# Mutating a minibinder against a PTS EIIA type-2 domain

The target was a PTS EIIA type-2 domain-containing protein from Bacillaceae.

Target sequence: MKVIRELLNKELIFFENADNKEEILRKMGRKLLENGLVKEGFIESIVKREEKYPTGIDLSVVGEDLPNVAVPHSEPEYSNCKKLVVVKLEKDIKFNNMIDPSKELKVKYLFFILNNEKSNQTNILSHLMSFLTQESKMKGLENLKTKDEVYQYLISNK

Starting minibinder: EESVIEILEEILEEFEPEGDSEVARYLRKLIRYYKRVREKKGEDGEEEAKELLKYIRRFLRYATKNGVSKKFVKVILILLFEVLFML

In silico complex, binder last:
């Protein structure tokens, strides 16, 4: 069984549109704050962290024609839960490459890791990275059009 | 429960060489470096994490010039995020 299934909630799968990186981070931060999933300070923390330590991942090193992703996160003290938030962007948004922050890349998906415990972080990361580095799984995600479809796809035992 | 080091080492043990076992040895050095940095606290730990981040980025740039496997990418991404979480 994958740890990812325990972190998922259908209500934490979003389809969004925004003009830039800061706008989408603030929009998602407000949604998470309003739903009680994060604490005061989360929005400023995640925006500042992404600027200082970009999380954009160029998946072309894994497979051809894969969409790029970013994995924004904040300190455990700002989270009230252990959840994975999935955002599919209707238009790609520029983020900076985590390996080379001077470079920009177009991101299609955001994965927010909400984790209010310091332990088990690597286990969550290992499972997420395993998913992201499987070409067929990322490509299959792009064909899905509803929250229900994305949810069922992500929790499947394939 | 399971430590970060054990998970990274288990993944690395599944690493199959496609070119150069030197890359695997270097990655093991990086994991040991991460372990030492993780044991530090406060301002000293943050400064060492910043230095480790620079080192990982430099190493990755070198490794990608020489070709890399998908397992290598997975391990290095996990390591990068673990260092970022220390900051």
């Amino acid at each position: 069984m994958k740890v990812i299934r325990e972190l998922l909630n259908k209500e934490l799968i979003f389809f969004e549109n925004a003009d830039n990186k800061e706008e989408i981070l603030r929009k998602m931060g407000r949604k998470l704050l309003e739903n009680g999933l994060v604490k005061e300070g989360f929005i400023e923390s995640i925006v500042k962290r992404e600027e200082k330590y970009p999380t954009g991942i160029d998946l072309s090193v894994v497979g051809e024609d894969l969409p790029n992703v970013a994995v924004p996160h904040s300190e455990p003290e700002y989270s009230n839960c252990k959840k994975l938030v999935v955002v599919k962007l209707e238009k790609d948004i520029k983020f900076n490459n985590m390996i080379d922050p001077s470079k920009e890349l177009k991101v299609k998906y955001l994965f927010f890791i909400l984790n209010n415990e310091k332990s088990n972080q690597t286990n969550i990361l290992s499972h997420l990275m395993s998913f992201l580095t499987q070409e067929s799984k990322m490509k299959g995600l792009e064909n899905l059009k509803t929250k229900d479809e994305v949810y069922q796809y992500l929790i499947s035992n394939k | 429960e399971e430590s970060v080091i054990e998970i990274l080492e288990e993944i690395l043990e599944e690493f199959e060489p496609e070119g150069d076992s030197e890359v695997a040895r270097y990655l093991r050095k990086l994991i040991r470096y991460y372990k030492r940095v993780r044991e530090k606290k406060g301002e000293d730990g943050e400064e060492e994490a910043k230095e480790l981040l620079k080192y990982i980025r430099r190493f990755l740039r070198y490794a990608t010039k020489n070709g890399v496997s998908k397992k290598f990418v997975k391990v290095i991404l996990i390591l990068l995020f673990e260092v970022l979480f220390m900051l």

All structures and binding outcomes came from computed models of the complex, and none was measured.

## 1. R57Y, L60V, F85Y and L87Y

There was reason to expect that R57Y, L60V, F85Y and L87Y made binding far weaker than in the starting design, the first incumbent. Binder Arg57 had hydrogen-bonded to the backbone of target Met98, while binder Phe85 lay against target His73, Gln121 and Leu125. Losing that bond or burying a new hydroxyl may have been costly, but the variant could not be placed reliably on the target.

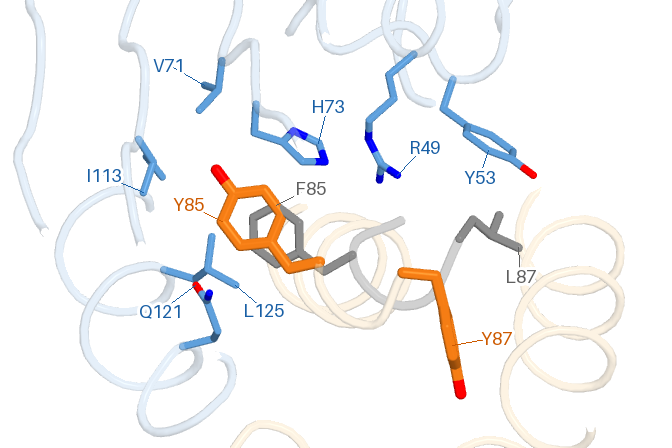
F85Y and L87Y (old side chains gray, new orange) with target residues in blue, including Tyr53, His73 and Leu125. In every panel, a dashed line is a polar contact in that particular model; only those that persist from model to model count as bonds in the text.

## 2. K74H, F81Y, E82N and F85H

K74H, F81Y, E82N and F85H yielded a binder predicted to grip far less firmly than the incumbent. Binder Phe81, on helix 4, had occupied a largely nonpolar patch including target Ile57, Val71, Met98 and Met129. Making both phenylalanines more polar plausibly suited this face poorly, though no trustworthy pose emerged to show it.

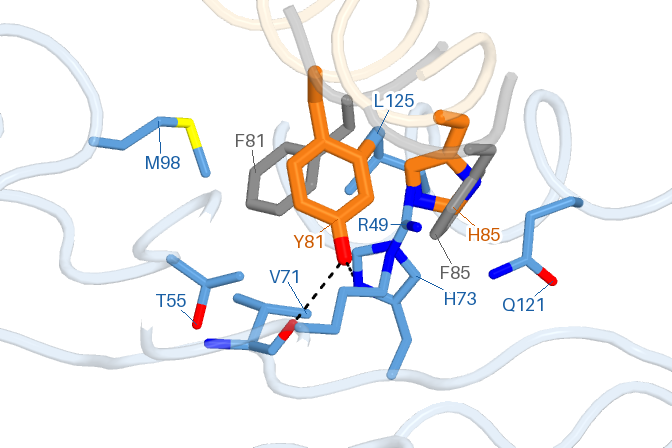
F81Y and F85H with target Val71, His73, Met98 and Leu125.

## 3. I78R, E82Y, L84F and F85L

Introduced into the incumbent, I78R, E82Y, L84F and F85L produced a large loss in predicted binding. Binder Ile78 had rested against target Ser126 and Met129, and binder Glu82 had hydrogen-bonded to target Thr122. Arginine may have put a charge where nonpolar packing was needed, but the new pose was too uncertain to interpret.

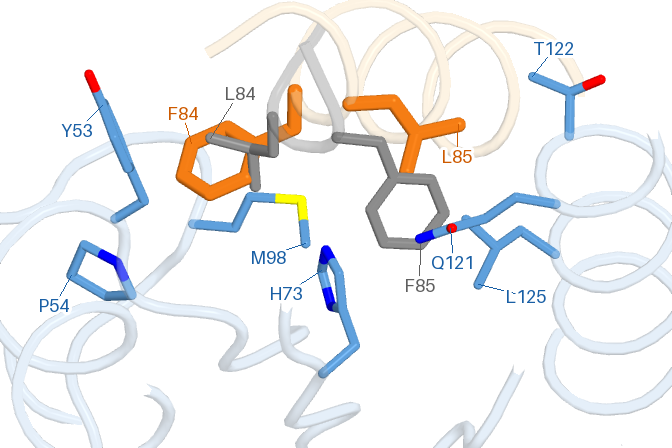
L84F and F85L with target Tyr53, His73 and Leu125.

## 4. L87A

L87A alone was expected to weaken binding greatly. The binder's terminal Leu87 had leaned on target Tyr53 and bonded through its backbone to target Arg49, whereas the variant had no dependable placement. Since alanine retains that backbone, the lost side-chain contact was the likelier cause.

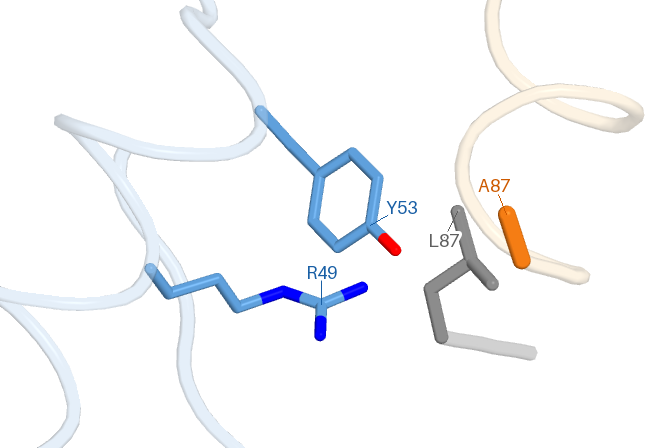
L87A with target Arg49 and Tyr53.

## 5. I11A, K50E, F81V and F85P

With I11A, K50E, F81V and F85P, the modelled grip was far looser than the incumbent's. Both binder phenylalanines had met target Leu125, and their replacements' contacts could not be established. Valine offers much less surface and proline disrupts helical hydrogen bonding, so either could have undermined helix 4.

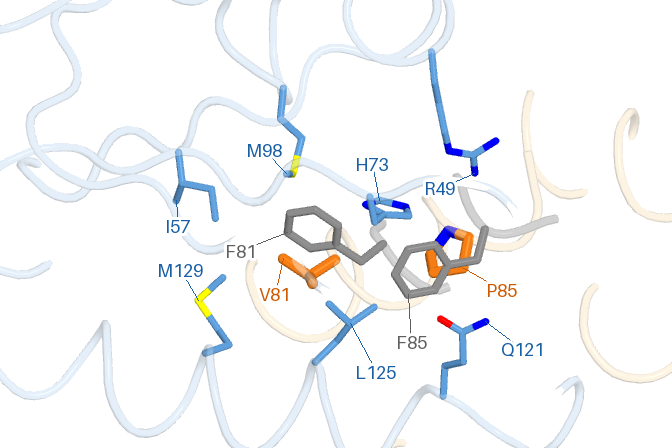
F81V and F85P with target Ile57, His73, Met98 and Leu125.

## 6. F81L

F81L produced a large gain in predicted binding over the incumbent. Binder Leu81 kept target Ile57, Val71, Met98 and Met129 as partners but gave up Thr55 and Leu125. Binder Val73 and Leu77 newly reached target Val62 and Ile99, respectively, and the backbone of binder Leu84 bonded to target His73, although binder Lys74 lost its hydrogen bond to target Ser130. A smaller, still nonpolar side chain may have let helix 4 settle better. The F81L variant became the incumbent.

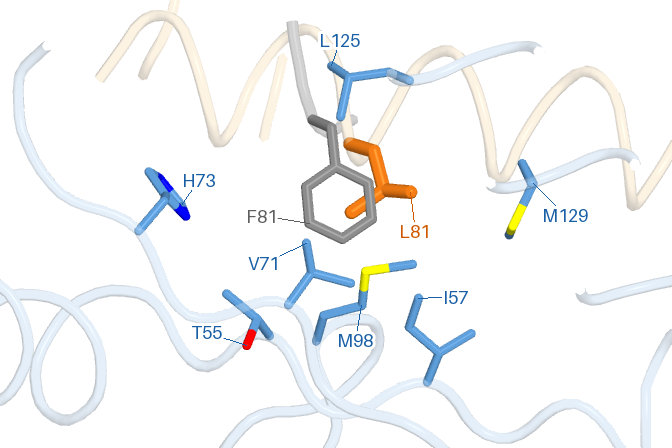
F81L with target Ile57, Val71, Met98 and Met129.

## 7. E1D, R38E, L80M and L84F

The models gave reason to expect far weaker binding from E1D, R38E, L80M and L84F. Binder Met80 retained the contacts with target Met98 and Ile99. Binder Phe84 added packing against target Tyr53 and His73 but lost the backbone bond to the latter, and binder Leu81 left target Val71. The ring may have displaced the helix, though its effect was not isolated.

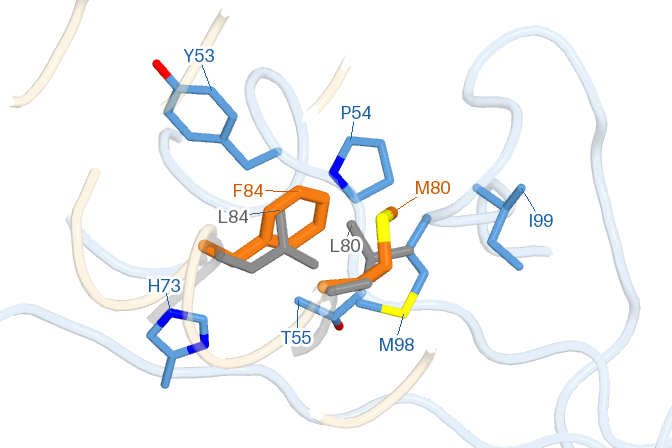
L84F and L80M with target Tyr53, His73, Met98 and Ile99.

## 8. K74F, I78V, E82M and L87Y

K74F, I78V, E82M and L87Y gave a binder computed to hold far less firmly than the incumbent. Binder Lys74 had lain against polar target Ser130 and Thr133, perhaps a poor setting for phenylalanine, and methionine could not reproduce the bond from binder Glu82 to target Thr122. Without a credible pose, these explanations stayed tentative.

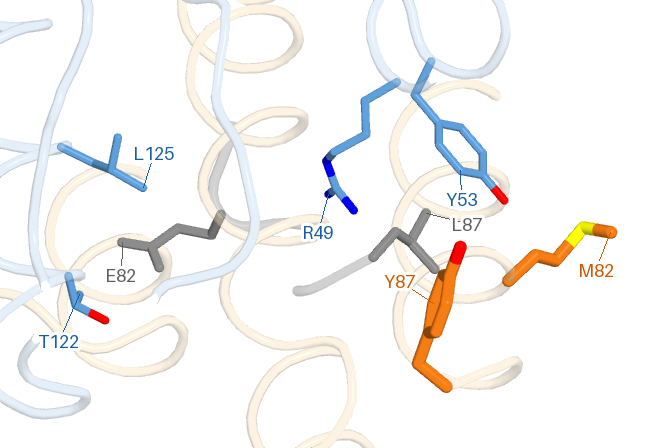
L87Y and E82M, overlaid on the incumbent's pose, with target Arg49, Tyr53, Thr122 and Leu125.

## 9. L84I

Placed in the incumbent, L84I produced essentially no net change in predicted binding. Binder Ile84 kept its contact with target Met98 and backbone bond to Arg49 but lost the bond to His73, while binder Leu81 slipped from target Ile57 and Met98. A similarly sized aliphatic residue seemed tolerated despite these losses. The incumbent stayed.

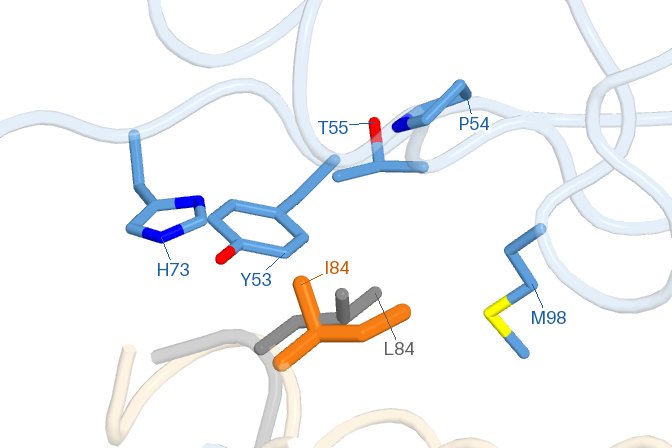
L84I with target Tyr53, His73 and Met98.

## 10. K50E

K50E was expected to make binding neither stronger nor weaker. On binder helix 3, Lys50 had sat near the like charge of target Lys52. Glutamate formed a salt bridge there and hydrogen-bonded to target Tyr53, while binder Leu81 lost target Met129. Competition from water may have limited the value of the new pairing, and the mutation was not kept.

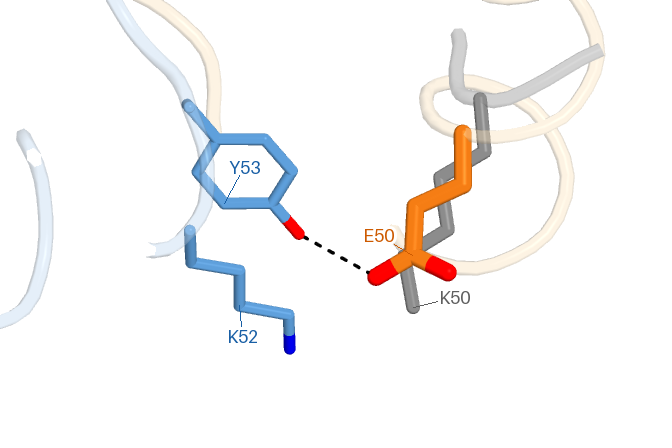
K50E with target Lys52 and Tyr53.

## 11. K70E, V73I, I78L and F85Q

K70E, V73I, I78L and F85Q yielded a far weaker predicted grip than the incumbent's. Binder Gln85 hydrogen-bonded to target His73 and Gln121 but lacked the phenylalanine's contacts with target Val71 and Ile113. Binder Ile73 lost target Val61, and binder Leu78 lost target Met129. The new bonds apparently could not repay this scattered loss of nonpolar packing.

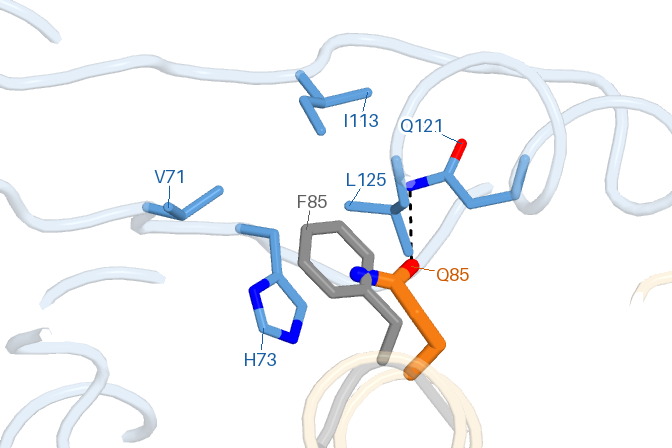
F85Q with target Val71, His73, Ile113 and Gln121.

## 12. K74R

Introduced alone, K74R produced a loss in computed binding. Binder Lys74 had contacted target Ser130 and Thr133, whereas arginine lay against target Met129. The charge was unchanged, suggesting that side-chain shape mattered here.

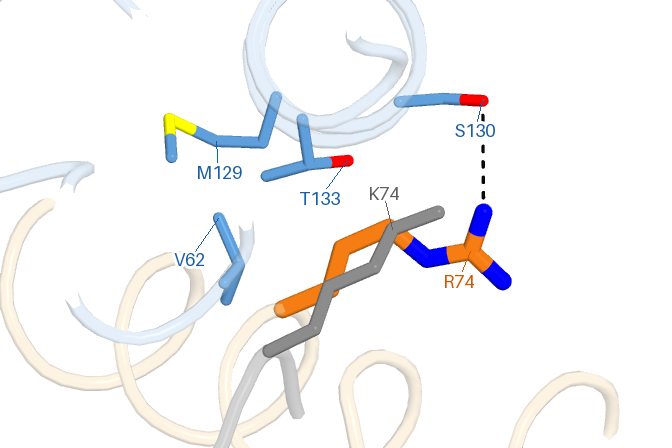
K74R with target Met129, Ser130 and Thr133.

## 13. E1K, L60I, L80V and L81I

There was reason to expect much weaker binding after E1K, L60I, L80V and L81I. Binder Val80 no longer reached target Ile99, and binder Ile81 exchanged target Ile57 for Leu125. Three helical leucines had become beta-branched residues, whose bulk near the backbone may have disturbed the fit, but no single mutation could be blamed.

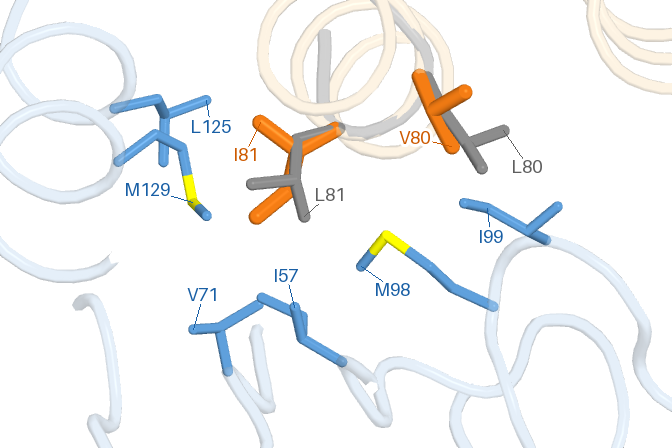
L81I and L80V with target Ile57, Met98, Ile99 and Leu125.

## 14. V4I

V4I gave a binder predicted to grip about as firmly as the incumbent. Either side chain on binder helix 1 touched target Thr122, so the extra carbon apparently found no new partner. Valine was retained.

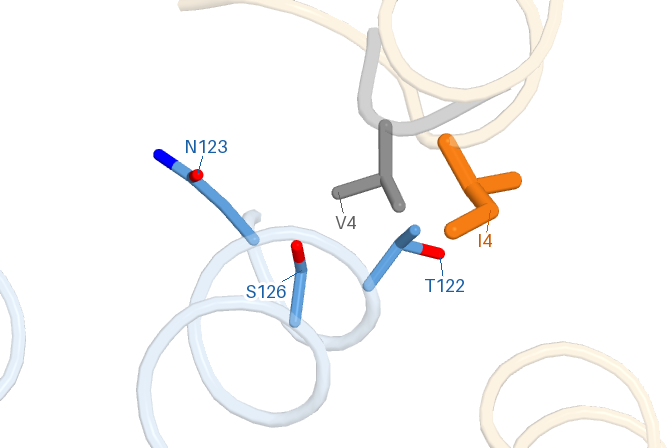
V4I with target Thr122, Asn123 and Ser126.

## 15. V4N, K50W, R57I and L84W

Together, V4N, K50W, R57I and L84W produced a loss in modelled binding. Both binder tryptophans met target Tyr53, but Trp84 lost its backbone bonds to target Arg49 and His73. Binder Ile57 lacked arginine's bond to target Met98 and contact with Pro101. Added aromatic surface seemingly did not make up for these interactions.

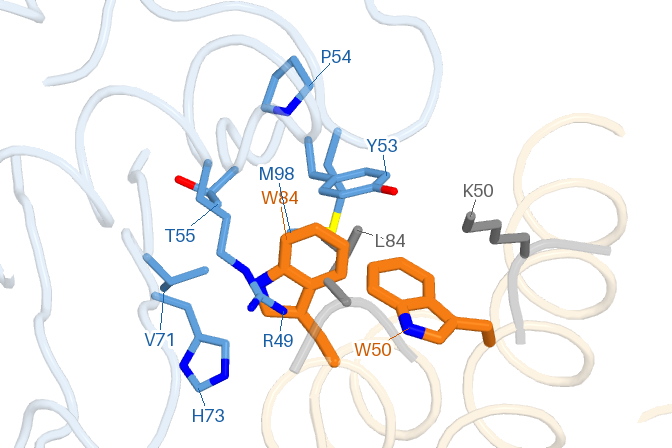
L84W and K50W with target Arg49, Tyr53, Thr55 and Met98.

## 16. F85H

F85H was expected to make binding weaker than the incumbent's. Binder His85 still met target His73 and Gln121 but lost Val71, Ile113 and Leu125. Because all three lost partners were aliphatic, this single mutation suggested that the site needed a hydrophobic ring.

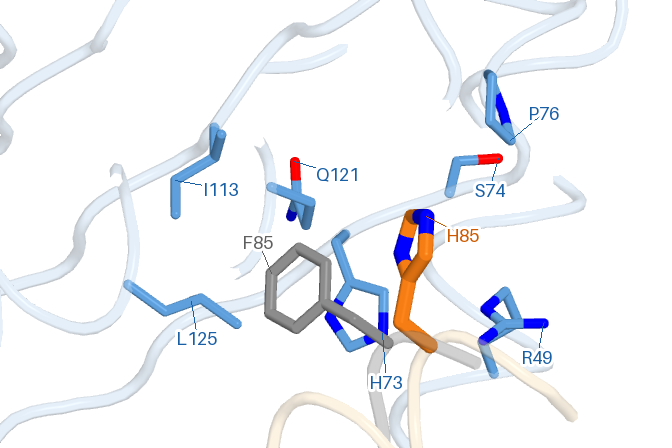
F85H with target His73, Ile113, Gln121 and Leu125.

## 17. L60G, Y62W, L77M and L84I

L60G, Y62W, L77M and L84I yielded a binder predicted to grip more firmly than the incumbent. Binder Met77 kept leucine's contacts with target Ile99 and Met129 and added Ile57 and Met98. Binder Gly60 only grazed target Ile99, binder Trp62 made no consistent contact, and binder Ile84 again lost the bond to target His73. Methionine's flexible reach was a plausible explanation, especially as L84I alone had been neutral, but L77M was never isolated. All four mutations were carried forward.

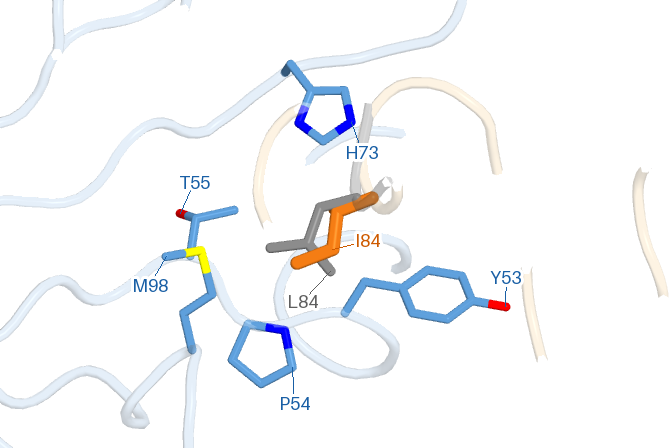
L84I with target Tyr53, Pro54, His73 and Met98.

## What the predictions favored

The best design was variant 17, carrying L60G, Y62W, L77M, F81L and L84I. It had a confidently modelled interface and was predicted to bind far better than the start.

Final sequence: EESVIEILEEILEEFEPEGDSEVARYLRKLIRYYKRVREKKGEDGEEEAKELLKYIRRFGRWATKNGVSKKFVKVIMILLLEVIFML

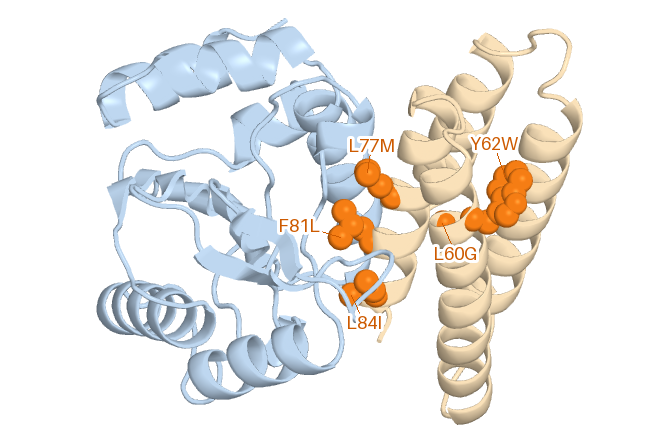
The final complex, with the target pale blue, the binder pale orange and side chains that differ from the start as orange spheres.

The predictions favored a nonpolar face on binder helix 4, with Met77, Ile78, Leu80 and Leu81 covering the target patch around Met98, Ile99 and Met129. Single mutations supported leucine over phenylalanine at binder position 81, phenylalanine over histidine at 85, leucine over alanine at 87, lysine over arginine at 74, and either leucine or isoleucine at 84. Every incumbent also kept hydrogen bonds from binder Arg57 to the target Met98 backbone and from the binder backbone to target Arg49.

The models discouraged polar residues at binder position 85 and trimming Leu87. On the weaker evidence of combined mutations, they also discouraged aromatics at 84 and beta-branched residues at 80 and 81. Adding a salt bridge to target Lys52 brought no predicted benefit.